Tuning a minibinder against a bacterial RidA family protein

The target is a bacterial RidA family protein, or possibly one domain of it: MPPSLGDSSASAYSHGVRVGDMLFLAGHTGTAENEPTNFDTQARRAFAQLEAVLKTAGGSLNDIVTMTVFITDVRLGPEFLKIRKEILGRDFPASALIGVSRLMPVDGLLEIQAIAVLPCRDTATR

The starting design is a 66-residue minibinder: SRETFEEILERSREILSVVGGMQPPEMREILIKKVIQAAIRQYAAANGLLPEEVEVDVDAIADALQ

Modelled complex:
């Protein structure tokens, strides 16, 4: 796993699971230890975490076809949309942005879960 | 070509069979568009083409997937 990602084995989950040419990405919150809570920082890091997993599979953020975003304060939705537009550019995924009361990291302000379709089929795993 | 159209349509159906229920119905047109783009990228990679070099009637594929 890329150095920017924590070891998920202690929490009994994978950062992403590849099945053939599809990558099922875990929820990523962009939180970090000993860091002040900041929405912009967490949102950008969450995308960086997704990108890091995608890169290990030979993909990119543009390969995401569907995305569900959990946010603790829906009033920050417009800020999220601005950040996502800056990062993705064009050809945005199908998406839902859903308000929740709390995320597992208590200082988490958002979490992004996604499914990607990778451009090259992995014939080695057939 | 007809062969290209059917290959991309079939791949799009396969992807939709997995992701089609992941978003509410009002997102279906956007999801279909993204899935077709993914299928085109896969076809292009398998055939040594750039995605923009793949000539296919995207609107006809989208209609068939509705």
């Amino acid at each position: 796993m890329p150095p920017s990602l924590g070891d998920s084995s202690a929490s009994a989950y994978s950062h992403g699971v590849r099945v053939g040419d599809m990558l099922f990405l875990a929820g990523h919150t962009g939180t970090a230890e000993n860091e002040p809570t900041n929405f912009d920082t967490q949102a950008r890091r969450a995308f960086a975490q997704l990108e890091a997993v995608l890169k290990t599979a030979g993909g990119s953020l543009n390969d995401i076809v569907t995305m569900t975003v959990f946010i603790t304060d829906v009033r920050l939705g417009p800020e999220f949309l601005k950040i996502r537009k800056e990062i993705l550019g064009r050809d945005f995924p199908a998406s839902a942005l859903i308000g929740v009361s709390r995320l597992m990291p208590v200082d988490g302000l958002l979490e992004i879960q996604a499914i990607a379709v990778l451009p090259c089929r992995d014939t080695a795993t057939r | 070509s007809r062969e290209t159209f059917e290959e991309i349509l079939e791949r799009s159906r396969e992807i939709l069979s997995v992701v089609g229920g992941m978003q509410p119905p009002e997102m279906r047109e956007i999801l279909i568009k993204k899935v077709i783009q993914a299928a085109i990228r896969q076809y292009a990679a398998a055939n040594g083409l750039l995605p923009e070099e793949v000539e296919v009637d995207v609107d006809a594929i989208a209609d068939a997937l509705q």

All structures and binding outcomes here come from computed models of the complex, not from experiments. Target residues are always labelled as such; all others belong to the binder.

Two helices and their connecting loop lie against the target's strands and loops. On helix 1, R11 forms a salt bridge with target D21, while I15, V18, V19 and M22 cover a largely hydrophobic patch made of target M22, F24, T66, I115 and V117. The loop's Q23 hydrogen-bonds to the target's strands. On helix 2, I30 and L31 meet target A94, A38 rests on target V117, and K34, R41 and Q42 add polar contacts. Each round is compared with the working design, the best so far.

Q: Round 1 tries M27Q in helix 2, where methionine only grazes target A94 and S95. Does the variant bind more tightly than the starting design?

A: Yes, it is predicted to, and it becomes the working design. Glutamine hydrogen-bonds to the backbone of target S95, and Q23 gains a bond to target T68. An amide probably suits this exposed backbone better than a loosely placed nonpolar chain.

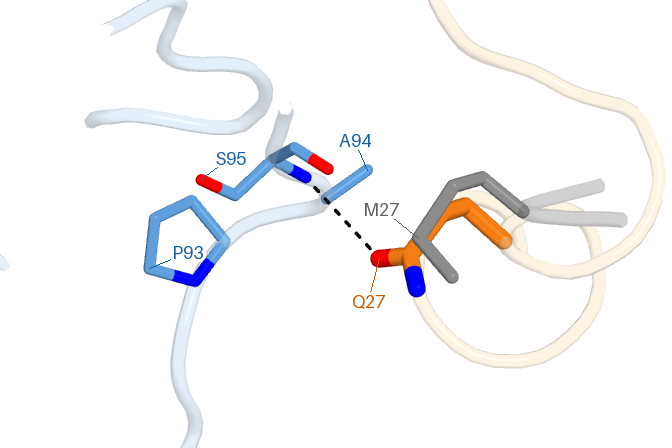
M27Q beside target P93, A94 and S95, with the old side chain gray, the new one orange and target residues blue. These views use one predicted model apiece and draw its polar contacts as dashes; the text counts only contacts that most of the models share.

Q: On helix 2, Q42 hydrogen-bonds to target D21 and the backbone of target L118, and touches target P119 and R121. Is the effect of Q42V on affinity positive, negative or null?

A: Positive, in the model, so it is kept. Valine rests against target D21 and P119, while V19 reaches target T66 and A45 reaches target P119. R11 also loses a like-charge encounter with target R121. Better packing and less repulsion may outweigh the lost hydrogen bonds.

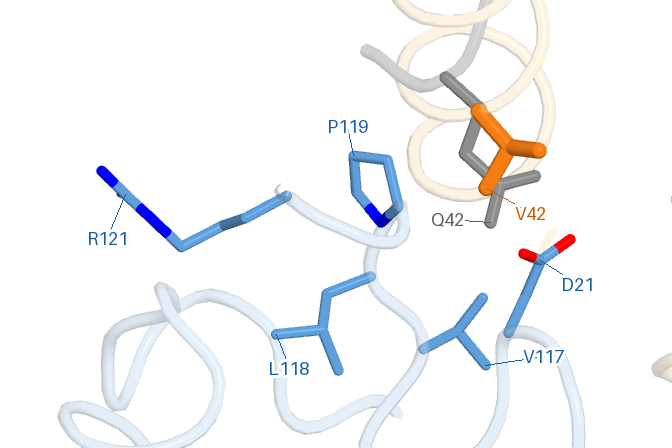
Q42V with target D21, L118, P119 and R121.

Q: The loop's Q23 hydrogen-bonds to target T66 and T68 and the backbone of target M67 and A96. Can I order Q23M without worrying about losing binding?

A: Yes, predicted binding holds about steady, though the working design keeps glutamine. Methionine retains contact with target A94 and S95 and lies against target T66, so nonpolar packing apparently compensates for the bonds.

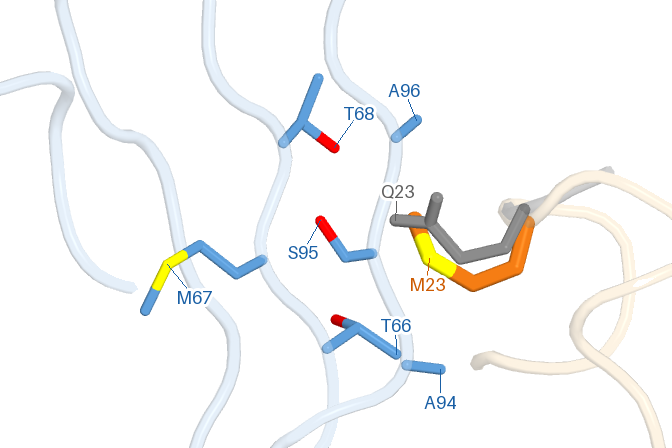
Q23M among target T66, T68, A94 and S95.

Q: Neither E7 on helix 1 nor Q37 on helix 2 has a lasting target contact. What's the verdict on E7A with Q37K?

A: Favourable: computed binding improves, and both are carried forward. K37 forms a salt bridge with target D91, despite the like charge of target R90 nearby, while A7 stays out of contact. The new ion pair is a plausible cause, but neither substitution is tested alone.

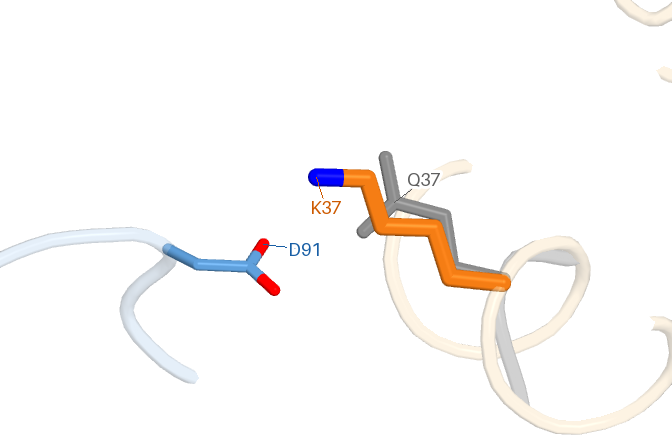
Q37K and target D91.

Q: Q27 bonds to the backbone of target S95, and V42 touches target D21 and P119. How would you characterise the outcome of Q27W with V42I?

A: Severely impaired binding is predicted, and both are dropped. The variant cannot be placed reliably on the target, so its contacts are unknown. Either larger side chain could crowd the interface.

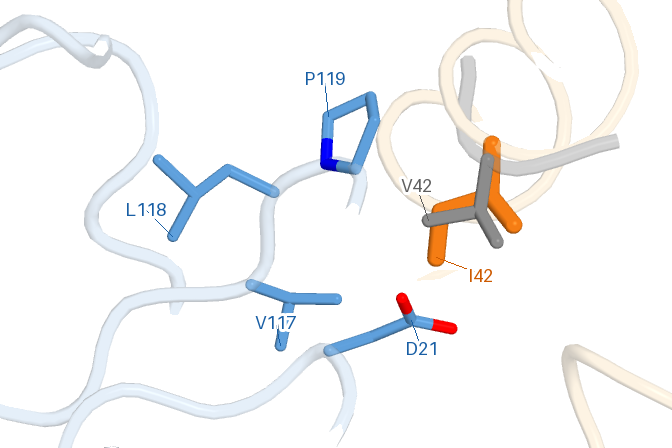
V42I near target D21, V117, L118 and P119.

Q: Round 6 pairs Q23M, again removing bonds around target T66, with E29P, at a helix 2 position lacking steady contact. Good idea or bad idea for binding?

A: Good idea: predicted affinity rises, and both join the working design. M23 lies against target T66, A94 and S95, P29 stays off the target, and K37 loses packing with target D91. Since Q23M alone was neutral earlier, proline may help by stiffening the start of helix 2, though its effect is not isolated.

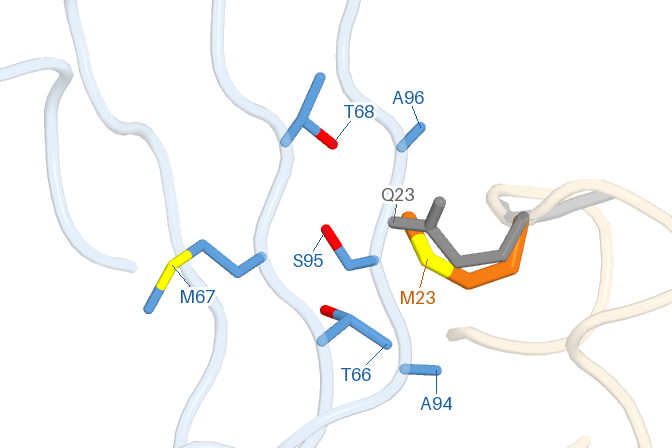
Q23M beside target T66, M67, A94 and S95.

Q: V18 touches target M22 and F24, A45 touches target P119, and helix 2's E26 and A39 have no steady partner. Does combining V18I, E26S, A39T and A45H give tighter binding?

A: Yes, modelled binding is tighter, and all four stay. I18 contacts only target M22, H45 meets target P119, and S26 and T39 remain uninvolved. L31 and V35 now reach target V65, and V42 reaches target L118. Helix 2 may be seated more closely, but no single substitution can take the credit.

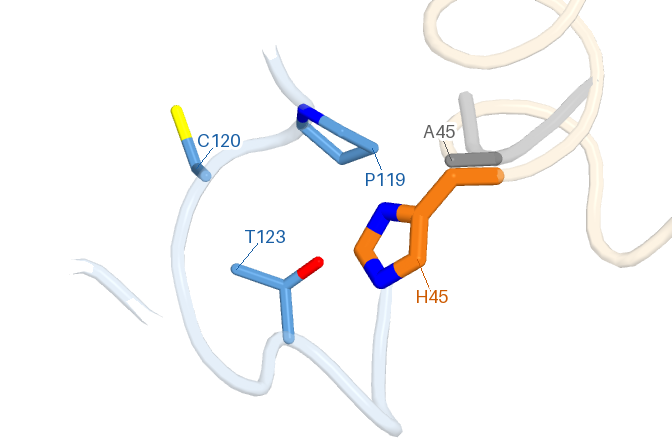
A45H with target P119, C120 and T123.

Q: V35, in helix 2, now sits against target V65. Is the effect of V35Y positive, negative or null?

A: Strongly negative for predicted affinity, so valine stays. No dependable binding arrangement emerges. Tyrosine's ring is probably too large for this space.

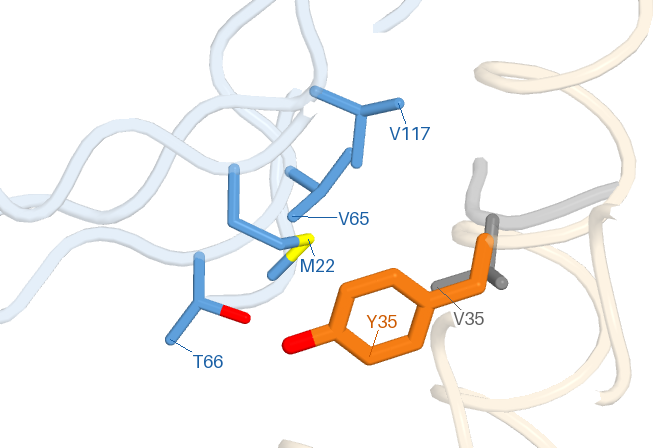
V35Y among target M22, V65, T66 and V117.

Q: I15, in helix 1, covers target M22 and V117. Can I order I15D without risking binding?

A: No, binding is expected to drop sharply, and I15 is retained. The model finds no convincing fit, likely because burying a charge against nonpolar side chains is costly.

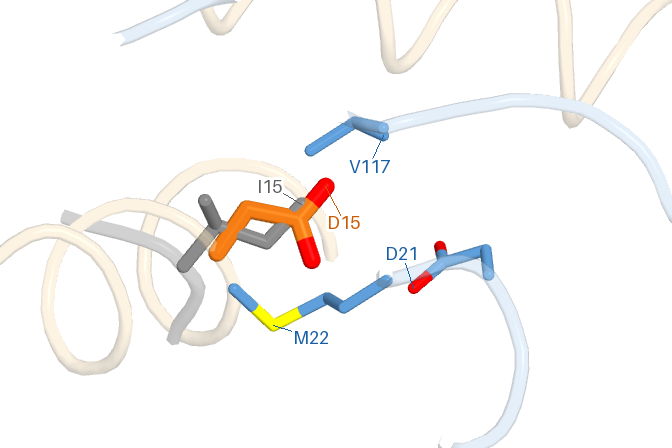
I15D laid onto the working design's pose, near target D21, M22 and V117.

Q: One helical turn along, I18 leans on target M22. What's the verdict on I18L?

A: Neutral. Predicted binding is essentially unchanged, and isoleucine stays. Leucine only brushes target M22, suggesting that close packing matters less here.

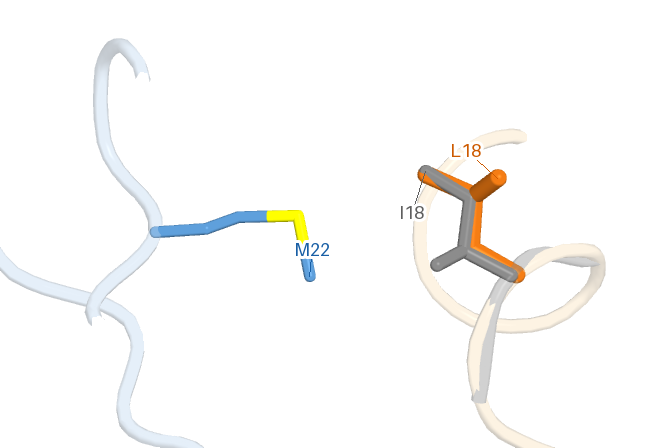
I18L and target M22.

Q: R11 pairs with target D21. K34 bonds to the backbone of target N62 and D91 and lies along target V65, F92 and P93. How does R11A with K34R fare?

A: Computed binding is impaired, and neither is kept. A11 loses the salt bridge. R34 adds a backbone bond to target I64 but leaves target P93, while L31 and V35 lose target V65. The missing ion pair, arginine's bulk or both could be responsible.

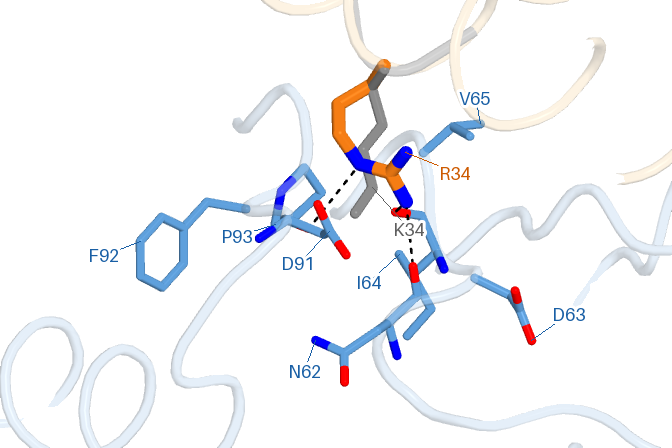
K34R among target N62, I64, V65, D91 and P93.

Q: Early in helix 2, S26 has no regular contact and I30 touches target A94. Is S26E with I30V a good idea or a bad one?

A: Neither, really. Modelled binding holds steady, and the working design is unchanged. E26 finds no partner and V30 still reaches target A94, so the shorter side chain seems sufficient.

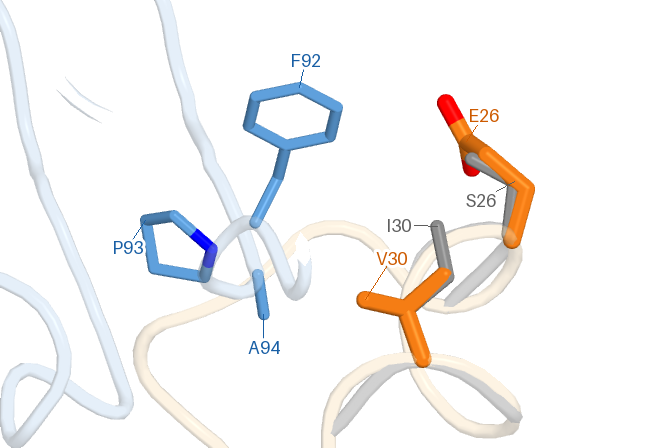
I30V and S26E with target F92, P93 and A94.

Q: In the loop, M23 rests on target T66, A94 and S95. Does the M23F variant bind more tightly than the working design?

A: No, it is predicted to bind less tightly, so methionine stays. Phenylalanine keeps those contacts and adds target A96, but P24 loses its own contact there. The rigid ring may displace the loop where flexible chains adapt.

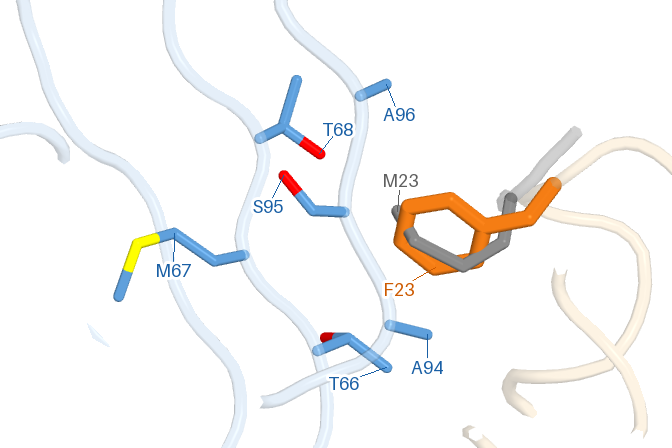
M23F beside target T66, A94, S95 and A96.

Q: With M23 on that same patch and helix 2's A38 against target V117, can I safely order M23Q with A38I?

A: No, predicted binding falls steeply, and both are discarded. Q23 recovers its hydrogen bonds and I38 touches target D63, V65 and V117, but V19 loses target T66 and V42 loses target D21 and L118. Because glutamine was tolerated earlier, isoleucine wedging the surfaces apart is the likelier explanation, though it is not tested alone.

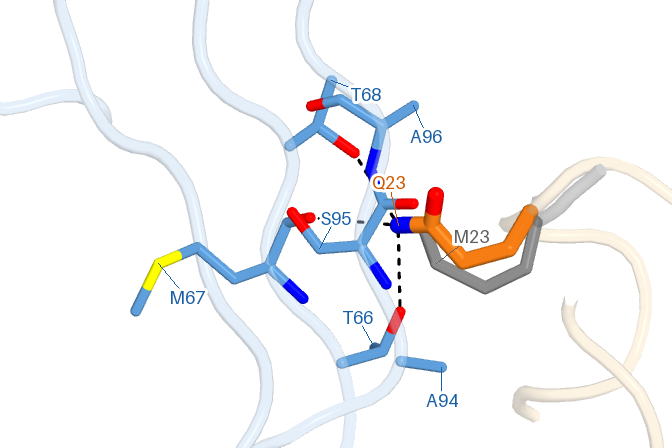
M23Q with target T66, M67, T68 and A96.

Q: Round 15 returns to I15 and its partners, target M22 and V117. What's the verdict on I15V?

A: Neutral, with computed binding about the same, so isoleucine remains. Valine only skims both partners, while H45 picks up target A124. Set beside I15D, this suggests that nonpolar character matters more than exact size.

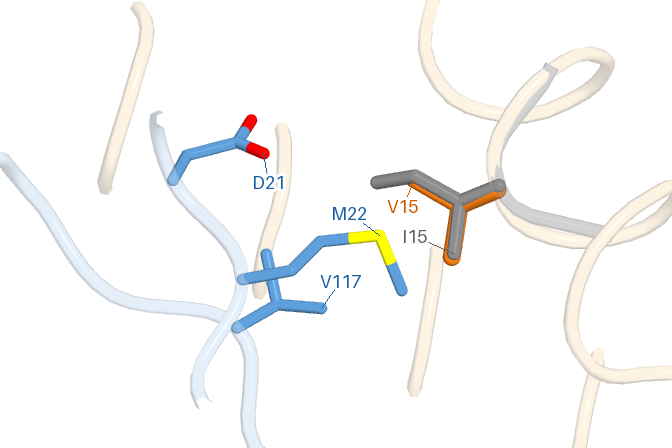
I15V near target D21, M22 and V117.

Q: Q27 still hydrogen-bonds to the backbone of target S95. How would you characterise Q27F?

A: Greatly impaired binding, by prediction, and glutamine stays. Phenylalanine hardly reaches target S95 and its ring cannot make the bond, which fits a preference for a slender polar side chain. P24 also loses target A96.

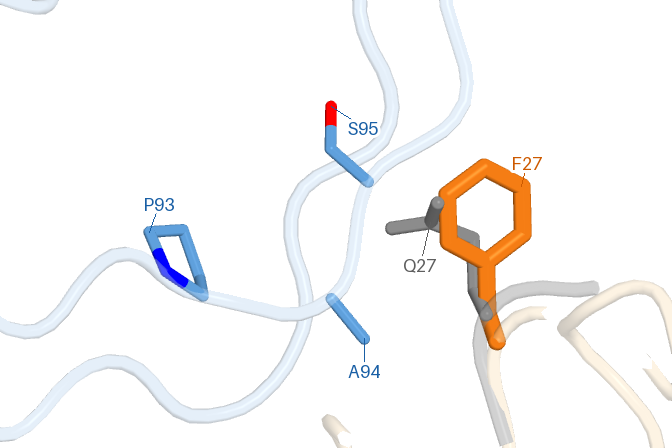
Q27F beside target P93, A94 and S95.

The best design overall comes from round 7 and carries E7A, V18I, Q23M, E26S, M27Q, E29P, Q37K, A39T, Q42V and A45H. Its interface is confidently modelled, and it is predicted to bind far better than the starting design.

Final sequence: SRETFEAILERSREILSIVGGMMPPSQRPILIKKVIKATIRVYAHANGLLPEEVEVDVDAIADALQ

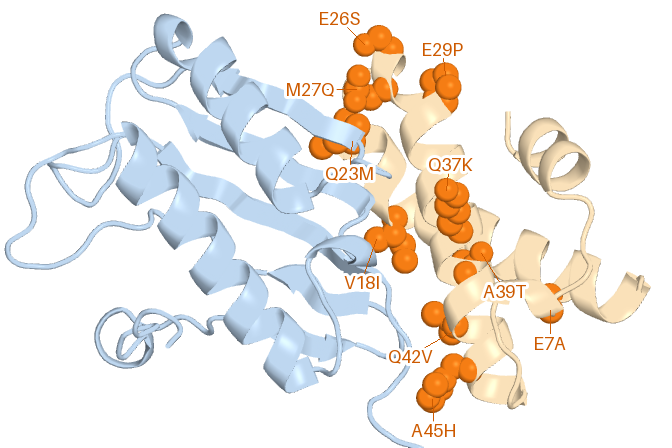
The final complex, with the target pale blue, the binder pale orange and side chains that differ from the start as orange spheres.

Against this target, the predictions favor a core of modestly sized nonpolar side chains: isoleucine or valine at 15 against target M22 and V117, V19 on target I115, L31 and V35 on target V65, a small residue at 38, and valine at 42 beside target P119. They favor a flexible chain at 23, such as methionine, and glutamine at 27 to bond with the backbone of target S95. Around this core, K34 bonds to the target's backbone, and R11, K37 and R41 pair with target D21, D91 and D63, respectively. Positions 18 and 30 accept conservative swaps. The models argue against aspartate at 15 and aromatic rings at 23, 27 or 35. Less certainly, since the substitutions came in pairs, they also discourage extra bulk at 38 and removing R11 while enlarging K34.